# Fitting a nanobody to the strands and loops of IF-1

This site on translation initiation factor IF-1, from the Parcubacteria group, poses a problem of mixed chemistry. Small, branched side chains lie among acidic and basic residues, so a binder must cover nonpolar surface while leaving nearby charges either paired or solvated. The structures and effects on binding described here were all inferred by computation, and none was observed experimentally.

Target sequence: MKPPFVPPYARQAQGPNKPGELSGVVTETLPNTMFRVDVGDKVILTYLSGKMRVHKIKVMIGDRVVLELDQYGERGRIVRRM

Starting nanobody: QLQLVESGGGLVQAGGSMRLSCAASRNTDSYSVGWHRQAPGKQRELVAKIVLGVEIYADSVKGRFTISRDNTKNTVYLQMNSLKVEDTAVYYCAALVLSTNERYWGQGTQVTVSS

Backbone model:
């Protein structure tokens, strides 16, 4: 297993996920900073957190991301890159 | 319609190695393809998958299992090393259509790890 690539501006995305977070892989970029993310058993629709938008974090197809699901498990908010 | 056929399962001693194969009926580039397993009395769980060249592993198998793909044979492999009794399960190949969440399963192959 090789270490994942982590750009300098995403380094604070280290350590295990907090409760209520999960990780996935970006499979598609969509307009308005939205993305489809494969979270293991399904692909969900996601959007960047406000902090990531403010810091202009770029998310691309193939990136690993950490996200929080909404209360219904249908949409996700991306909180950091891994 | 995608068809998936697993092979390579069987009996192995703890500490041993085994390689599973999953032959797909067509190219799998547009799918997320990998392996799940189900032990008796437990829920089916993700073991490993490849999506857009990125490998994802369950924590319980990291460092011991390796997933790979041979696109010329439409085949996905799971190399399992340092096997433990807890790895005993039916292993299923699975593919997920990235655009629709449609999922396909193989028939499963039994892996039994004896101590």
């Amino acid at each position: 297993m090789k270490p994942p690539f982590v750009p300098p501006y995403a380094r604070q995305a280290q350590g295990p996920n907090k409760p209520g977070e999960l990780s996935g892989v970006v499979t598609e970029t969509l307009p308005n900073t939205m993305f489809r993310v494969d979270v293991g058993d399904k692909v969900i629709l996601t959007y960047l957190s406000g902090k990531m938008r403010v810091h202009k974090i770029k998310v691309m197809i193939g990136d690993r991301v950490v996200l929080e699901l909404d209360q219904y498990g249908e949409r996700g908010r991306i909180v950091r890159r891994m | 319609q995608l068809q998936l056929v697993e092979s390579g399962g069987g009996l192995v001693q703890a500490g041993g190695s085994m390689r599973l194969s999953c032959a797909a009926s067509r190219n799998t580039d547009s799918y997320s393809v990998g392996w799940h397993r189900q032990a008796p009395g437990k829920q089916r769980e993700l073991v490993a998958k490849i999506v857009l060249g990125v490998e994802i592993y369950a924590d319980s198998v990291k460092g011991r299992f390796t997933i790979s793909r041979d696109n010329t044979k439409n085949t996905v492999y799971l190399q399992m090393n340092s096997l433990k009794v807890e790895d005993t399960a039916v292993y299923y190949c699975a593919a997920l259509v990235l655009s629709t969440n449609e999922r396909y399963w193989g028939q499963g192959t039994q892996v039994t790890v004896s101590s």

Numbering runs sequentially along each chain rather than following an antibody scheme. In the starting model, nanobody Ser32 in CDR1 and Lys49 in CDR2 engaged target Asp38. Hydrophobic CDR2 residues lay over target Val25 and Thr27, while CDR3 reached target Thr27 and the stretch from Asp41 to Val43. Each design was made from, and compared with, the current lead, initially this nanobody.

## 1. V54Q, I56S and R103S

The first design combined V54Q and I56S in CDR2 with R103S in CDR3, and it underperformed in silico. Originally, Val54 had rested against target Val25, Gly62 and Arg64, Ile56 had touched Val25, and Arg103 had hydrogen-bonded to the backbone of target Asp41. The variant could not be placed reliably. Losing nonpolar cover over Val25 was a plausible cost, but no single replacement could be blamed, and none was kept.

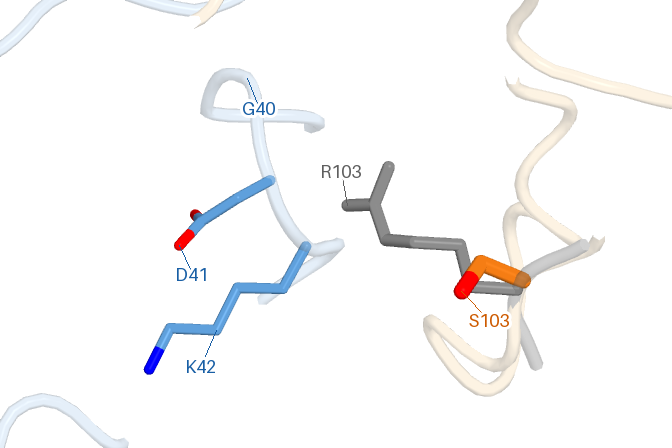
R103S laid onto the earlier pose near target Gly40, Asp41 and Lys42, with the old side chain gray, the new one orange and target residues blue. The close-ups each come from a single predicted structure, whose polar contacts are dashed; a bond that most other predictions lack is treated as absent in the text.

## 2. L98W

L98W, in CDR3, was expected to enhance affinity and became the current lead. Leucine had reached only target Thr27, whereas tryptophan also covered Asp38 and Val43 and hydrogen-bonded to Asp38. Nanobody Leu96 gained contact with Val43, although Ile56 slipped off target Val25 and Arg103 lost its bond to target Asp41. The broad indole probably helped by spanning neighbouring strands.

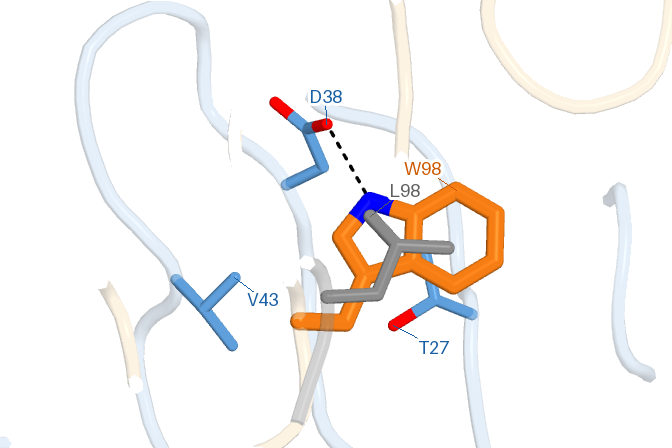
L98W with target Thr27, Asp38 and Val43.

## 3. D29T, V97H and R103K

Together, D29T in CDR1 and V97H and R103K in CDR3 outperformed the current lead in silico, and all were carried forward. Positions 29 and 97 had no persistent target contact before or after, and Lys103 only grazed target Asp41, where arginine had packed. Nanobody Leu52 gained target Ile61, while Trp98 lost its hold on target Asp38 and Leu96 lost a contact with Asp41. These shifts did not readily explain the gain, which belonged to the set.

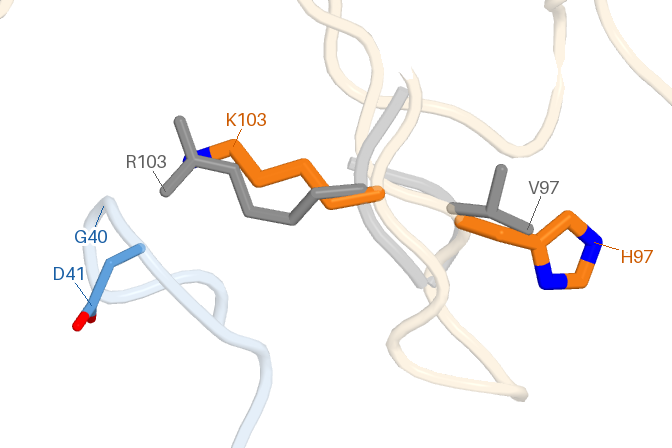
R103K and V97H with target Gly40 and Asp41.

## 4. N101Q

Lengthening a CDR3 amide with N101Q was expected to reduce affinity, so asparagine stayed. Asn101 had lain against target Lys42 and Val43 and hydrogen-bonded to the Val43 backbone. Glutamine preserved the interactions with Val43 but gave up Lys42, suggesting that the extra methylene spoiled a close fit along the strand.

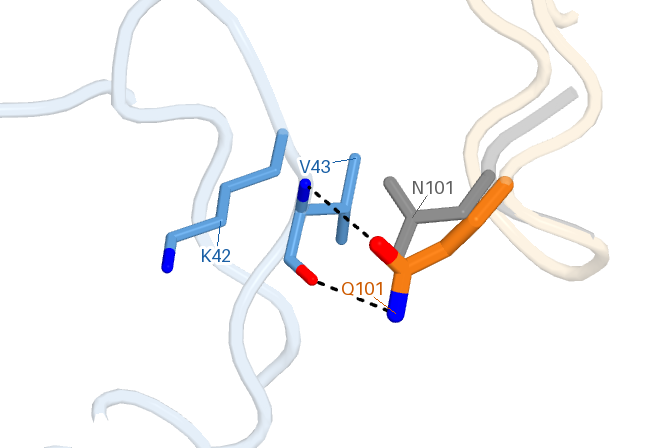
N101Q with target Lys42 and Val43.

## 5. L52V, H97D and K103R

A design carrying L52V in CDR2 with H97D and K103R in CDR3 underperformed in silico and was dropped. Val52 retained leucine's contacts with target Thr27 and Ile61, and Arg103 recovered a hydrogen bond to the backbone of target Asp41. Asp97, like histidine, made no lasting contact. Its negative charge may have been unwelcome on a loop approaching target aspartates, but the contacts identified no cause.

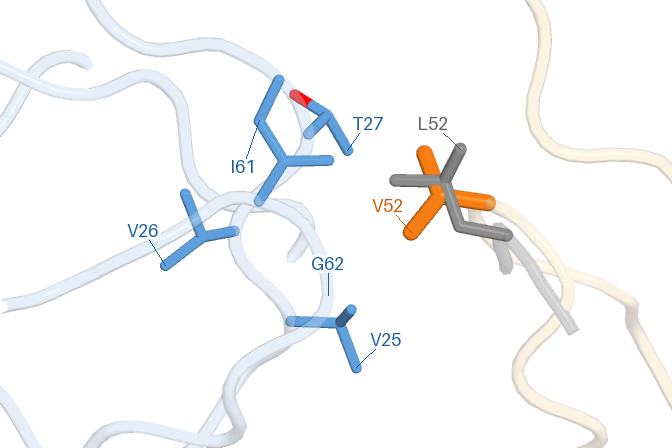
L52V with target Val25, Val26, Thr27, Ile61 and Gly62.

## 6. L52V

On its own, L52V outperformed the current lead in silico and was adopted. Valine still met target Thr27 and Ile61, and nearby nanobody Val54 gained contact with target Gly62. The shorter side chain may have let CDR2 settle more snugly. This also implied that the preceding setback involved H97D, K103R or their combination with the valine.

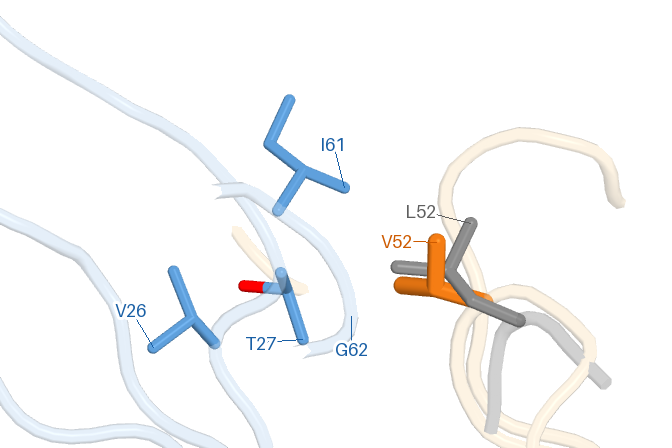
L52V with target Val26, Thr27, Ile61 and Gly62.

## 7. E55T

Predicted affinity was essentially unchanged by E55T in CDR2, and Glu55 was retained. Glutamate and threonine each merely brushed target Arg64, so there was apparently no firm salt bridge to lose. A new contact between nanobody Val52 and target Gly62 brought no clear benefit.

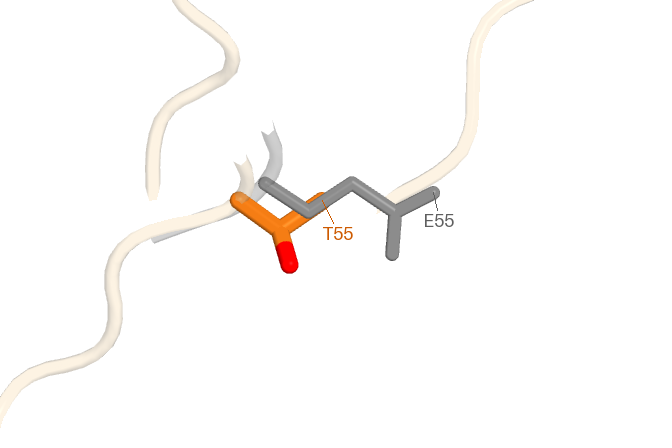
E55T, with no target residue close enough to be drawn.

## 8. S30G

The CDR1 replacement S30G performed about as well as the current lead in silico and was not taken up. Neither serine nor glycine engaged the target consistently. Glycine allows more backbone freedom, but that seemed to matter little here.

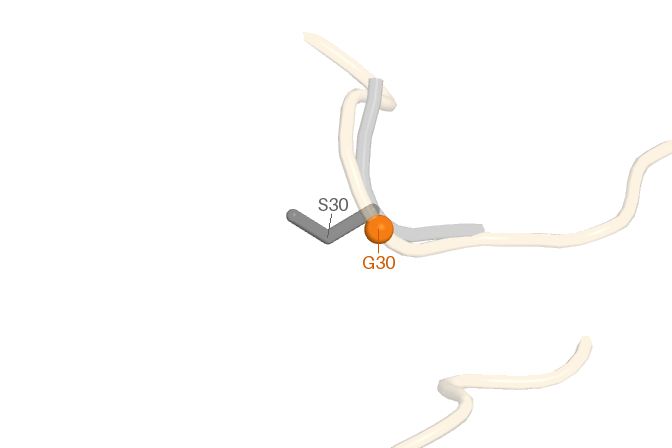
S30G, with the old nanobody laid onto the new pose and no target residue near enough to be drawn.

## 9. N101Q

N101Q, now in the Val52 background, again underperformed in silico and was discarded. Glutamine once more kept its packing and backbone hydrogen bond at target Val43 while losing Lys42. This time nanobody Trp98 also lost Val43, and Val54 lost target Gly62. The repeat supported the idea that side-chain length mattered here, even with the amide conserved.

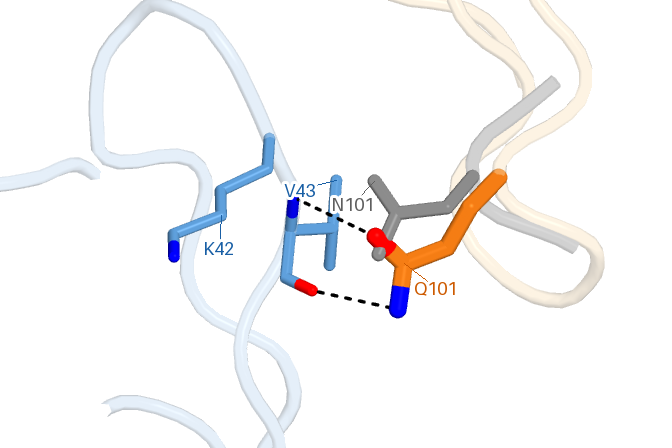
N101Q beside target Lys42 and Val43.

## 10. I56Y, L96R and N101Q

Combining I56Y in CDR2 with L96R and N101Q in CDR3 was expected to reduce affinity sharply, and the current lead stood. Ile56 had only skimmed target Val25 and Arg64, whereas Leu96 and Asn101 had packed against target Lys42 and Val43. No dependable pose emerged for the variant. An arginine near Lys42 could have added charge repulsion to the cost already seen for N101Q, though the effects were not separable.

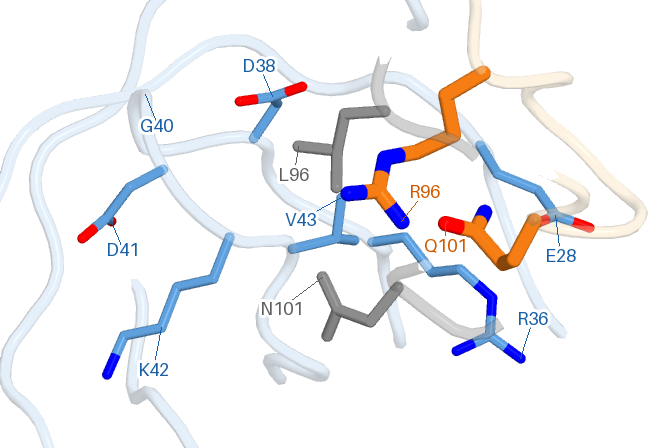
L96R and N101Q with target residues including Asp38, Asp41, Lys42 and Val43.

## 11. S99Y

With S99Y in CDR3, the design underperformed in silico, and serine was kept. Ser99 had scarcely reached target Glu28 and Arg36, while tyrosine packed against them. More contact was therefore not enough. Perhaps the ring shielded these charged groups from water without offering a compensating polar partner.

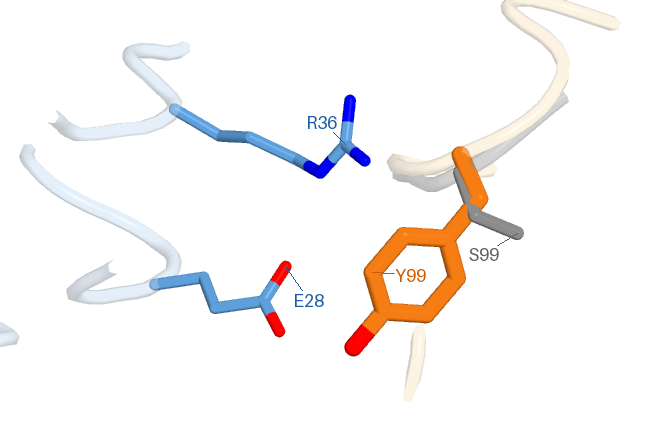
S99Y with target Glu28 and Arg36, the old nanobody laid onto the new pose.

## 12. V52H

V52H in CDR2 was expected to reduce affinity and was set aside. Histidine maintained valine's contacts with target Thr27 and Ile61 and added a hydrogen bond to the Thr27 backbone. That bond may not have repaid the cost of accommodating a larger, polar ring. Since valine had also bettered leucine, the position appeared to prefer a compact nonpolar residue.

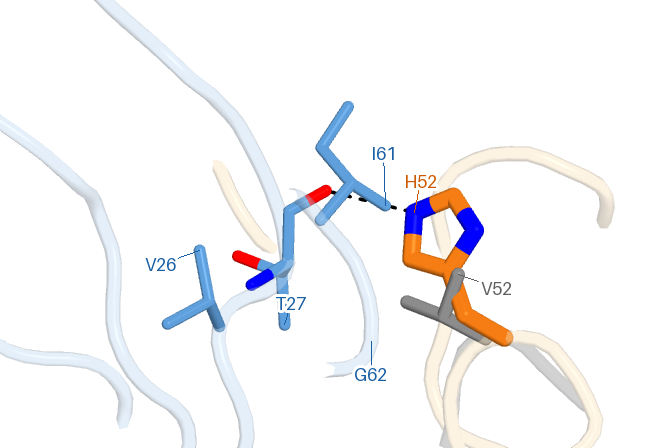
V52H with target Val26, Thr27, Ile61 and Gly62.

## 13. W98Y

Exchanging CDR3 aromatics through W98Y gave a design that underperformed in silico, so Trp98 remained. In the current lead, the indole covered target Thr27, Glu28 and Val43. Tyrosine packed only against Thr27, although it gained a backbone hydrogen bond there and nanobody Ser99 bonded to Glu28. Like the original leucine, it seemed to lack the breadth to reach across to Val43.

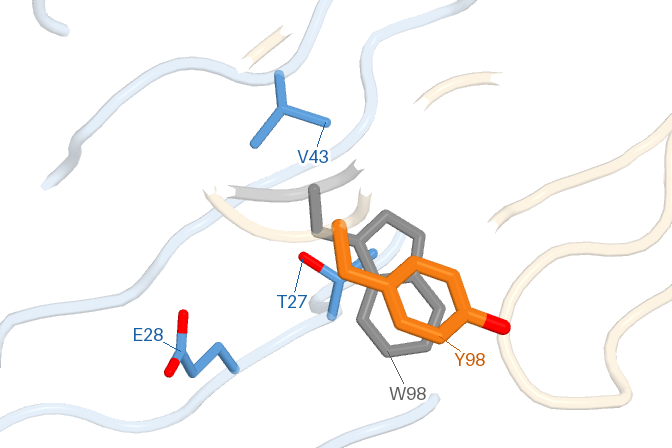
W98Y with target Thr27, Glu28 and Val43.

## 14. I56L

The CDR2 replacement I56L left predicted affinity about where it was, and isoleucine stayed. Either isomer made only glancing contact with target Val25 and Arg64. Moving a branch point at the margin of the interface presumably changed little buried surface.

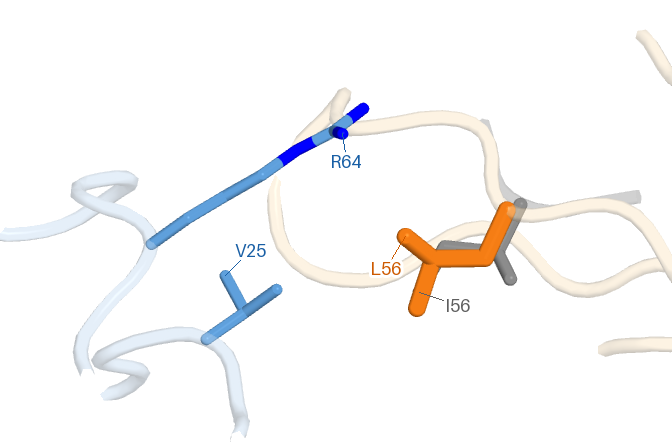
I56L with target Val25 and Arg64.

## 15. N101Y

N101Y in CDR3 underperformed by a wide margin in silico and was rejected. Asparagine had fitted against target Lys42 and Val43 and bonded to the Val43 backbone, but the tyrosine variant had no trustworthy placement from which to read contacts. Taken with glutamine, the result suggested that this position needed a short polar side chain.

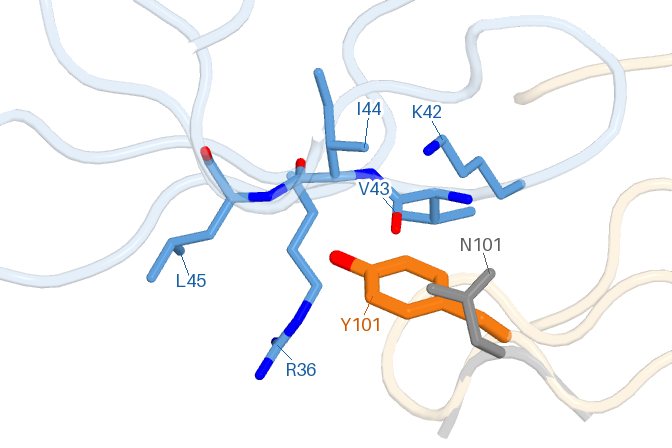
N101Y laid onto the earlier pose, with target Arg36, Lys42, Val43, Ile44 and Leu45.

## 16. L96W

For L96W in CDR3, a large reduction in affinity was expected, and leucine was retained. Leu96 had sat against target Lys42 and Val43, whereas tryptophan met Asp41 and Lys42. The bulkier residue thus traded a hydrophobic partner on the strand for a charged one in the loop, probably a poor exchange for an indole.

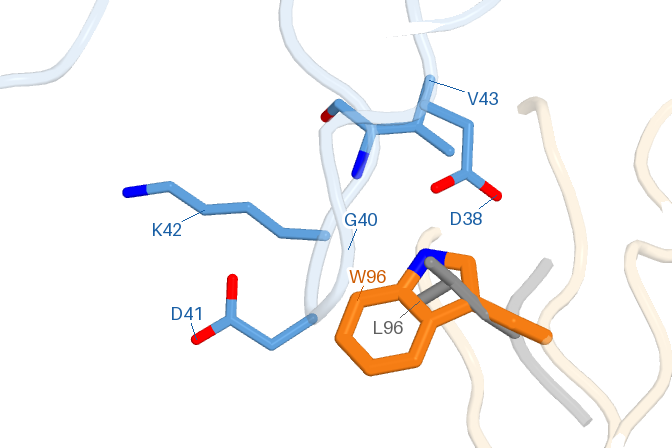
L96W with target Asp38, Gly40, Asp41, Lys42 and Val43.

## 17. V51R

Introducing V51R into CDR2 was expected to reduce affinity greatly, leaving the current lead in place. Val51 had nestled against target Val25 and Asp38, and the variant yielded no convincing arrangement of the complex. Arginine can pair with aspartate, but Asp38 was already served by nanobody Ser32 and Lys49. A long cation may have crowded those partners while sacrificing the fit against Val25.

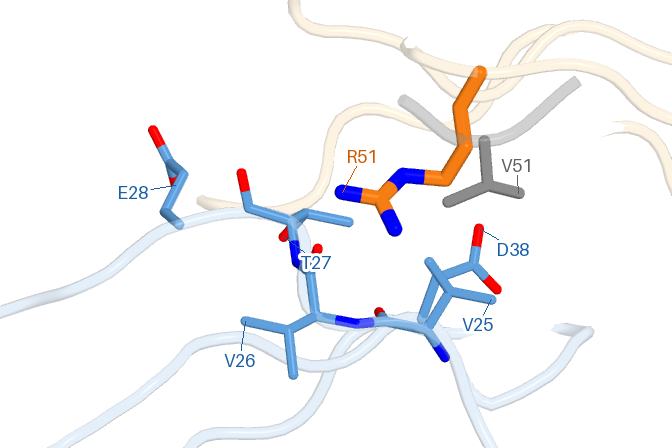
V51R laid onto the earlier pose, with target Val25, Val26, Thr27, Glu28 and Asp38.

## The resulting nanobody

The best overall was design 6, which carried D29T, L52V, V97H, L98W and R103K. It far outperformed the starting nanobody in silico, although its modelled interface was only moderately certain.

Final sequence: QLQLVESGGGLVQAGGSMRLSCAASRNTTSYSVGWHRQAPGKQRELVAKIVVGVEIYADSVKGRFTISRDNTKNTVYLQMNSLKVEDTAVYYCAALHWSTNEKYWGQGTQVTVSS

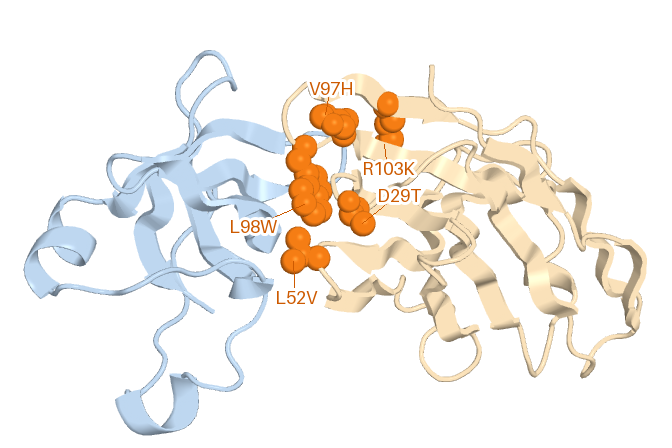
The whole final complex, with the target pale blue, the nanobody pale orange and side chains that differ from the start as orange spheres.

## What this target wants from a binder

The predictions favored a polar anchor flanked by closely fitted nonpolar residues. Nanobody Ser32 hydrogen-bonded to target Asp38, while Lys49 formed a salt bridge with it and bonded to the backbone of target Gly40, though neither anchor residue was varied. In CDR2, small hydrophobic side chains carried the packing: Val51 on target Val25 and Asp38, Val52 on target Thr27 and Ile61, and Val54 on target Val25 and Gly62.

In CDR3, the models preferred a broad aromatic at position 98, where tryptophan spanned target Thr27, Glu28 and Val43. Beside target Lys42 and Val43 they preferred a medium aliphatic residue, Leu96, and a short amide, Asn101, which also bonded to the target backbone. Nanobody positions 30, 55 and 56 tolerated the single replacements tried.

The predictions argued against a long, charged residue at nanobody position 51, extra bulk at 52, 96, 99 or 101, and a smaller side chain at 98. Added hydrogen bonds did not reliably raise expected affinity, and the favored side chains were those whose size appeared to match the surface beneath them.